A binder for coenzyme PQQ synthesis protein D (PqqD) from Halomonas faces two kinds of chemistry at one site. The edge of a target strand offers polar backbone groups that need hydrogen-bond partners once water is displaced, while the surfaces beside it mix nonpolar side chains with acidic ones.

The target sequence is: MSNPLLENTALLVRTPNLIAADLDGELVMMDAQAGCYYGISGVGTRAFELLETPISIDGLVEIITHEYEVGPETCRREMQAFVQALMENGLVRPVSQ

The starting design, an 84-residue minibinder, is: MKKKKKKKKKKYKKKLKKLKKKMKKLLKKLFRLKKKNGNIEIYIDFSPDLNTSLIKAKDKATDKEEKKLIKEIRKVWKELIKLQ

In silico complex, binder last:
């Protein structure tokens, strides 16, 4: 069976209880419980906003390709890499098992 | 009775909003200082077409101001979770 982290249809959501703020167009955030602080830039800030509610990588690509000048295959590849980094840092988690 | 409950709920909401605002202010101050001190790690793979990065502030505070901000963040966080 496919790994849910690798599937473009698996629903994902940002980890709860993160405090986020806009800093000069960059999204800065903290996991105050863990004492970790992160910054996200570029189109990734929009992706992270969308992850406030359950959405898949396919869902992110659909929205972002309509909002930005980027091809869908390029967007999917880069969004997969970005989302994987978010998951490795505990900022995003799978919704369904 | 109803007036008293509504005033208490309104005061509670106001306190929560104020604490969240303070938290965001402290977060911005800390992140600016971490950047100034070079205390940032780059965790994201390069994303040239989406111009996207993920960076992480280094765990350890390197000066007194960082330590002060982290301490204040923890204090405000404790107040905030009491309201949840």
């Amino acid at each position: 069976m496919s790994n849910p982290l690798l599937e473009n249809t698996a629903l994902l959501v940002r980890t709860p209880n993160l405090i986020a703020a806009d800093l000069d167009g960059e999204l800065v955030m903290m996991d105050a419980q863990a004492g970790c602080y992160y910054g996200i830039s570029g189109v990734g800030t929009r992706a992270f906003e969308l992850l406030e509610t359950p959405i898949s990588i396919d869902g992110l690509v659909e929205i972002i390709t309509h909002e930005y000048e980027v091809g869908p295959e390029t967007c999917r590849r880069e969004m997969q890499a970005f989302v994987q980094a978010l998951m490795e840092n505990g900022l995003v988690r799978p919704v369904s098992q | 009775m109803k007036k008293k409950k509504k005033k208490k709920k309104k005061k509670y909401k106001k306190k929560l909003k104020k604490l969240k605002k303070k938290m965001k202010k402290l977060l911005k101050k800390l992140f600016r200082l971490k950047k100034k001190n070079g205390n940032i790690e780059i965790y994201i793979d390069f994303s040239p077409d989406l111009n996207t990065s993920l960076i992480k502030a280094k765990d350890k505070a390197t000066d007194k101001e960082e330590k002060k901000l982290i301490k204040e963040i923890r204090k405000v966080w404790k107040e905030l979770i009491k309201l949840q």

The binder's second strand pairs with target Tyr37, Gly39 and Ser41. Its first helix lies across the target's sheet, and the loop preceding the paired strand reaches target Val43, Glu78 and Phe82. All structures and outcomes here are computed, and none has been tested experimentally. Each round alters the template, meaning the best design so far.

Round 1 makes T52P+I81E, and the modelled interface deteriorates. Binder Thr52 hydrogen-bonds to the backbone of target Val43 and Gly44; proline, which has no hydroxyl, keeps only the contact with target Phe82. Binder position 81 has no lasting contact in either form, so the proline is the likelier cause.

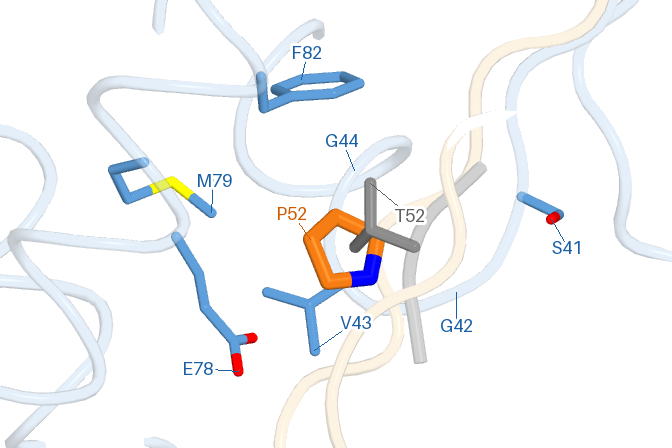
T52P near target Val43, Gly44 and Phe82, with the old side chain gray, the new one orange and target residues blue. The close-ups each come from a single predicted structure, whose polar contacts are dashed; a bond that most other predictions lack is treated as absent in the text.

In round 2, R32F+S53M is computed to be strongly unfavorable. Binder position 32 loses target Leu23, and Met53 keeps the backbone bonds to target Ser41 but cannot replace serine's side-chain bond. The binder shifts, and its first helix loses target Ile19, Ala21 and Met30. Either change could be responsible.

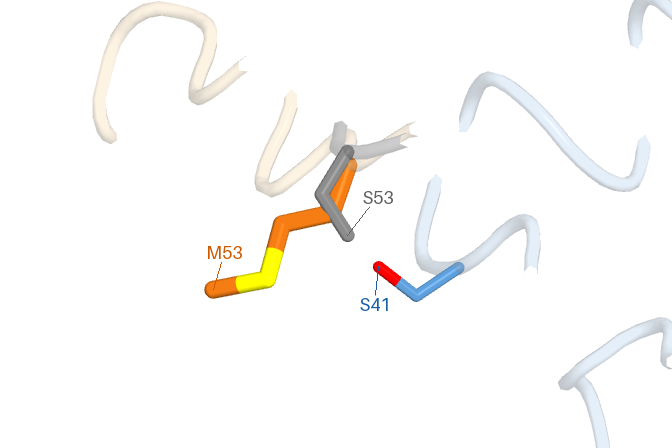
S53M beside target Ser41.

With K58T+W77Y in round 3, the modelled interface improves. Binder Tyr77 rests on target Ala32 as tryptophan did, and Thr58 only grazes the target. Next door, however, binder Asp59 gains a backbone bond with target Gly35 and a hydrogen bond to Tyr37. Threonine's preference for strands may help extend the pairing, although the changes are not tested separately. Both enter the template.

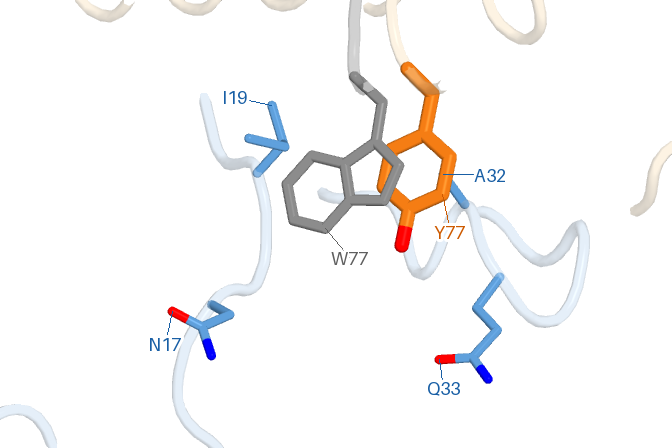
W77Y with target Ile19, Ala32 and Gln33.

Round 4 tries K56E, which is computed to be strongly unfavorable. Binder Lys56 lies along target Cys36 and Tyr38, whereas glutamate retains only Tyr38. The shorter side chain probably covers the strand less well, and reversing the charge may be costly against an acidic target.

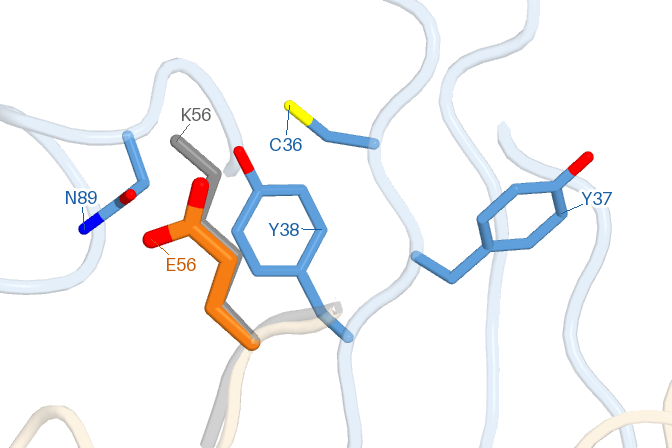
K56E beside target Cys36, Tyr38 and Asn89.

R32D+L50Y follows in round 5, and the modelled interface deteriorates. Binder Arg32 touches target Leu23 and, in this template, forms a salt bridge with target Asp24; aspartate does neither. Binder Tyr50 reaches target Tyr68 and Glu69 but gives up leucine's backbone bond with Val43. The binder moves, and its new contacts apparently fail to repay the losses.

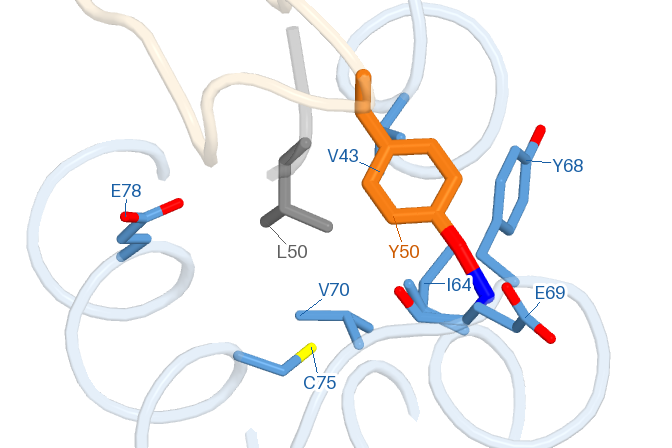
L50Y among target Val43, Tyr68, Glu69 and Val70.

Round 6 combines F31M+L50D, a pair computed to be unfavorable. Binder Phe31 covers target Val28 and Tyr37 through Gly39, but methionine reaches only Tyr37 as the binder repositions. Binder Asp50 loses all of leucine's contacts with target Val43, Val70 and Glu78, plausibly because a carboxylate suits neither the valines nor another acid.

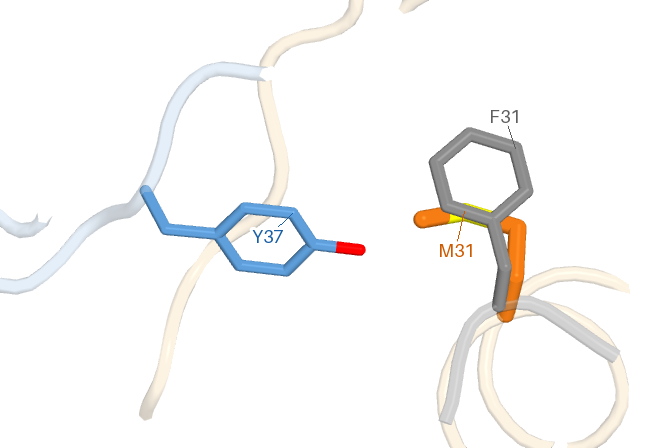
F31M near target Tyr37, with the old binder laid onto the new pose.

Round 7 takes F31M alone, and the modelled interface improves. The binder's flexible, nonpolar Met31 fits against target Val28, Tyr37 and Tyr38. Elsewhere, binder Ile44 gains target Phe82, and binder Lys56 hydrogen-bonds to target Asn89. The comparison points to L50D as the liability in round 6 and shows how one change can mask another. Met31 is carried forward.

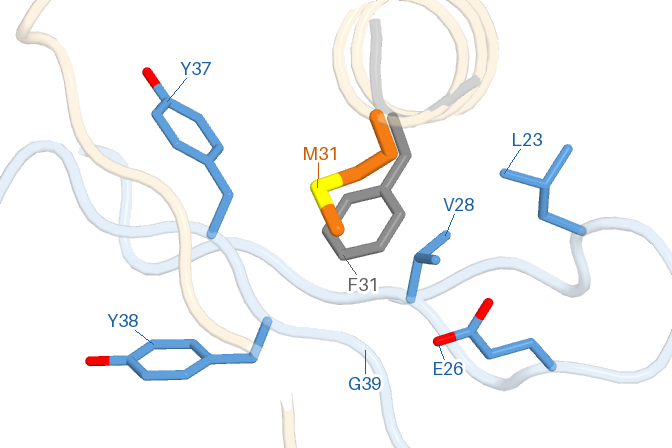
F31M with target Val28, Tyr37, Tyr38 and Gly39.

Under S47R+D59Y in round 8, the modelled interface deteriorates sharply. Binder Arg47 adds contacts at target Glu78 and Ala81, while binder Tyr59 keeps the backbone bond with target Gly35 but loses aspartate's bond to Tyr37. The binder's first helix also sheds contacts with target Ala21, Met29 and Met30, which may outweigh the local gains.

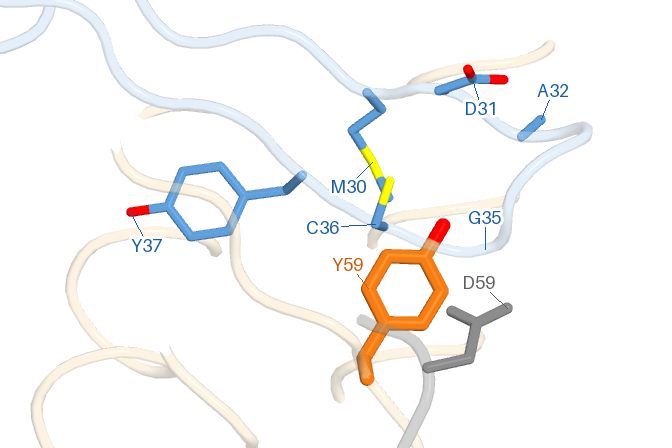
D59Y beside target Gly35, Cys36 and Tyr37.

Round 9, T52Y+D59Y, is computed to be strongly unfavorable. Both tyrosines find new partners, but binder position 52 loses its bonds to the backbone of target Val43 and Gly44, and position 59 again loses its bond to target Tyr37. The binder is displaced, suggesting that the rings fit only at the expense of the existing arrangement.

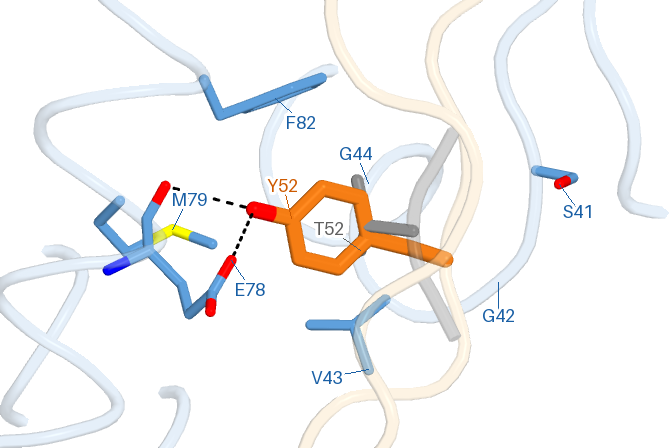
T52Y among target Gly42, Val43, Glu78 and Phe82.

In round 10, L50Q+T52D makes the modelled interface deteriorate. Binder Gln50 holds none of leucine's contacts, and Asp52 trades threonine's hydrogen bonds and packing for a backbone bond to target Ser41. Binder Ser53 also loses its side-chain bond. These more polar replacements seem poorly matched to target Val43 and Phe82.

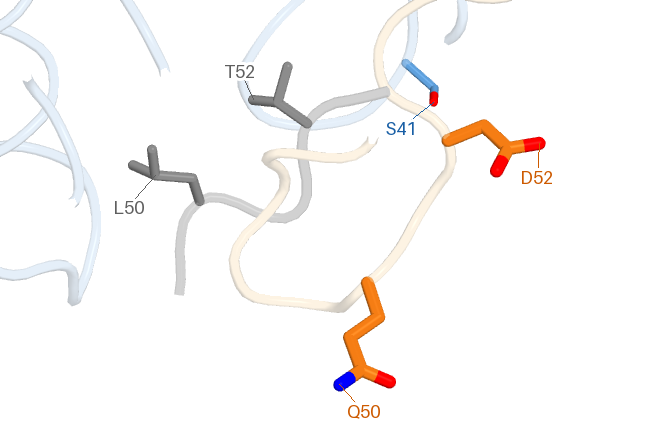
L50Q+T52D near target Ser41, with the old binder laid onto the new pose.

Round 11 tests I81E by itself, and the result is essentially neutral. Neither residue at binder position 81 makes persistent contact, although binder Ile44 slips away from target Phe82 and Ala85. The template has changed since round 1, but this supports blaming the proline there.

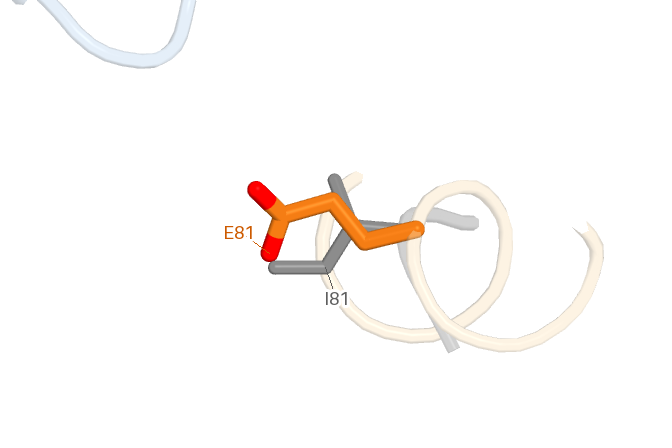
I81E, with no target residue near enough to draw.

F46W+I70S, in round 12, is computed to be strongly unfavorable. Binder Phe46 sits against target Glu78 and Phe82, and the larger tryptophan loses both. Binder Ser70 gives up isoleucine's faint contact with target Tyr37, and the backbone bond from binder Asp59 to target Gly35 disappears. Excess bulk in the loop or a less well supported second helix could each contribute.

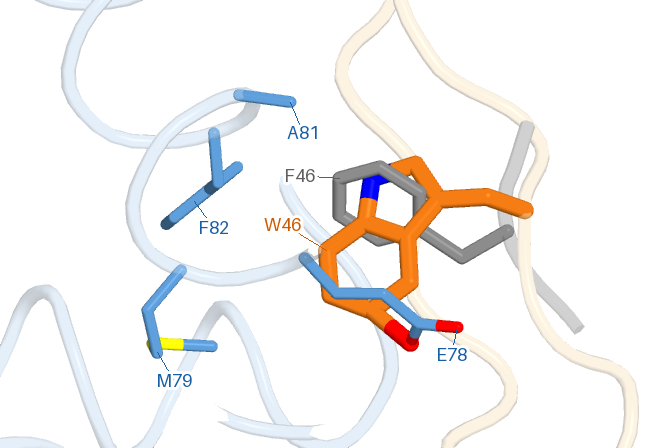
F46W near target Glu78, Ala81 and Phe82.

Round 13 introduces F46L+T58L, and the modelled interface deteriorates severely. In the template, binder Phe46 meets a target helix and Thr58 brushes target Gly35 and Tyr37. The variant cannot be placed reliably on the target, so contacts cannot explain the result.

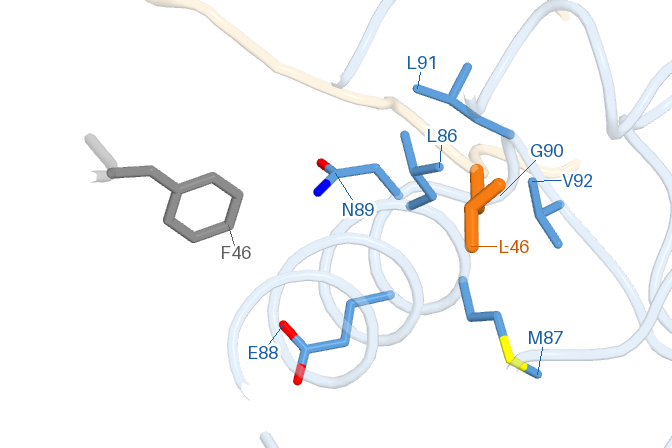
F46L laid onto the earlier design's pose, with target Leu86, Asn89 and Leu91.

With N51S in round 14, the modelled interface is about unchanged. Binder Asn51 has a backbone bond with target Gly42, whereas serine only skims that region; meanwhile, binder Lys20 gains target Ile19. The bond appears either dispensable or compensated, and the template keeps asparagine.

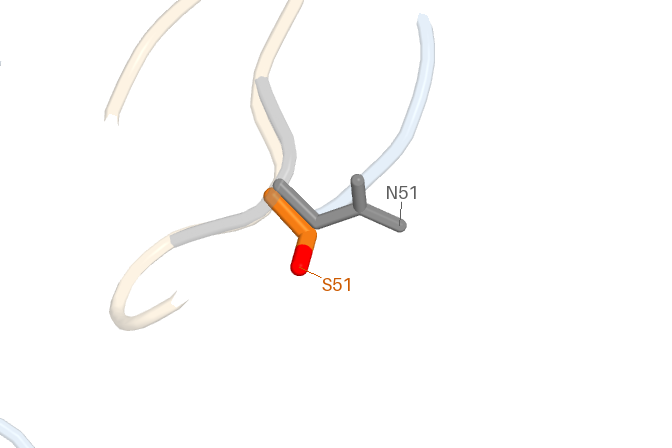
N51S, with no target residue close enough to be shown.

Round 15 brings T52A+A57K, computed to be strongly unfavorable. The change at binder position 52 removes the hydroxyl suited to the target backbone, and Lys57 puts a long, charged side chain where the binder pairs with target Tyr37. Either might be disruptive, but no dependable placement emerges from which to judge.

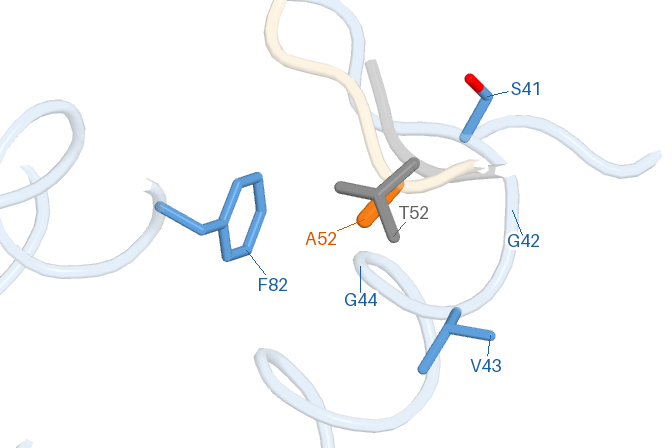
T52A with target Val43, Gly44 and Phe82.

In round 16, S53A makes the modelled interface deteriorate sharply. Binder Ala53 still pairs with the backbone of target Ser41 but loses serine's other hydrogen bonds to that residue, and some packing elsewhere lapses. Since only a hydroxyl is removed, that group probably helps seat the strand, consistent with the loss seen with Met53 in round 2.

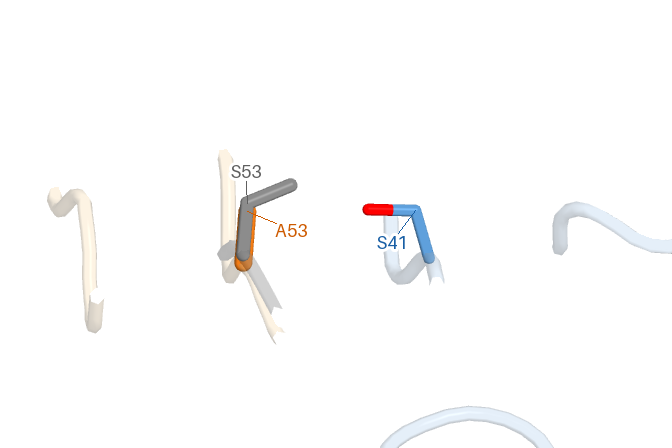
S53A beside target Ser41.

Round 17 makes F46L+L80Y, which is computed to be favorable. Binder Leu46 preserves phenylalanine's contacts with target Glu78 and Phe82, while binder Tyr80, like the leucine it replaces, has no lasting target contact. Binder Ser47 gains a hydrogen bond to target Glu78, and binder Lys20 meets target Ile19. The smaller Leu46 may let the loop settle, but the credit cannot be divided. Its tolerance here casts suspicion on T58L in round 13. Both changes are kept.

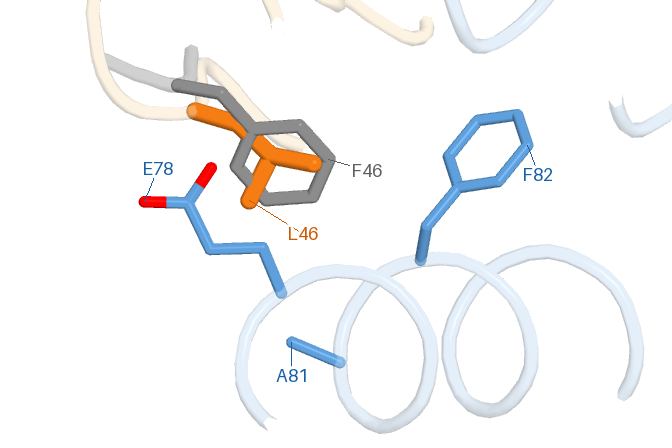
F46L with target Glu78, Ala81 and Phe82.

The best design overall carries F31M+F46L+K58T+W77Y+L80Y. It is computed to be far more favorable than the start, and its interface is predicted with confidence.

Its sequence is: MKKKKKKKKKKYKKKLKKLKKKMKKLLKKLMRLKKKNGNIEIYIDLSPDLNTSLIKATDKATDKEEKKLIKEIRKVYKEYIKLQ

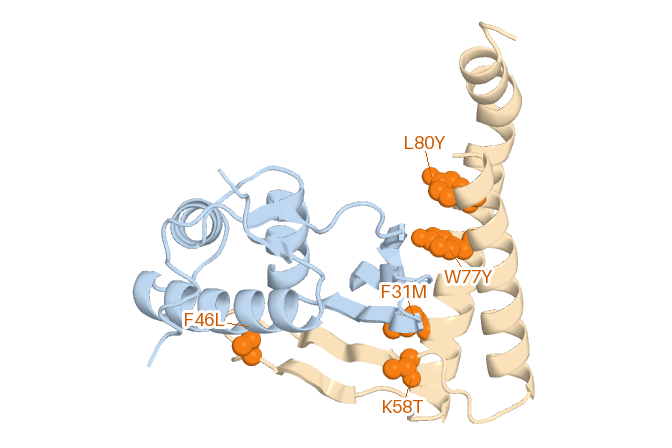
The whole final complex, with the target pale blue, the binder pale orange and side chains that differ from the start as orange spheres.

The predictions favor a binder strand that pairs along the target from Gly35 to Ser41, secured by small polar side chains near its ends. Binder Ser53, with its hydroxyl on target Ser41, is the clearest case. Binder Thr52 at the backbone of target Val43 and Gly44, and binder Asp59 at target Tyr37, appear to play similar roles, though their replacements all come paired with other changes. Between them, binder position 56 prefers lysine to glutamate.

Beside the strand, the predictions favor moderately sized nonpolar side chains: binder Met31 over target Val28 and Tyr38, binder Leu50 against target Val43 and Val70, and leucine or phenylalanine at binder position 46 against target Phe82. Binder Arg32 complements target Asp24, and the binder's Thr58, Tyr77 and Tyr80 belong to favorable pairs of changes. The designs that fare poorly suggest avoiding polar replacements for binder Leu50, removal of the hydroxyls at 52 and 53, and added bulk at 46, 52, 58 or 59, even where a larger side chain makes new contacts of its own.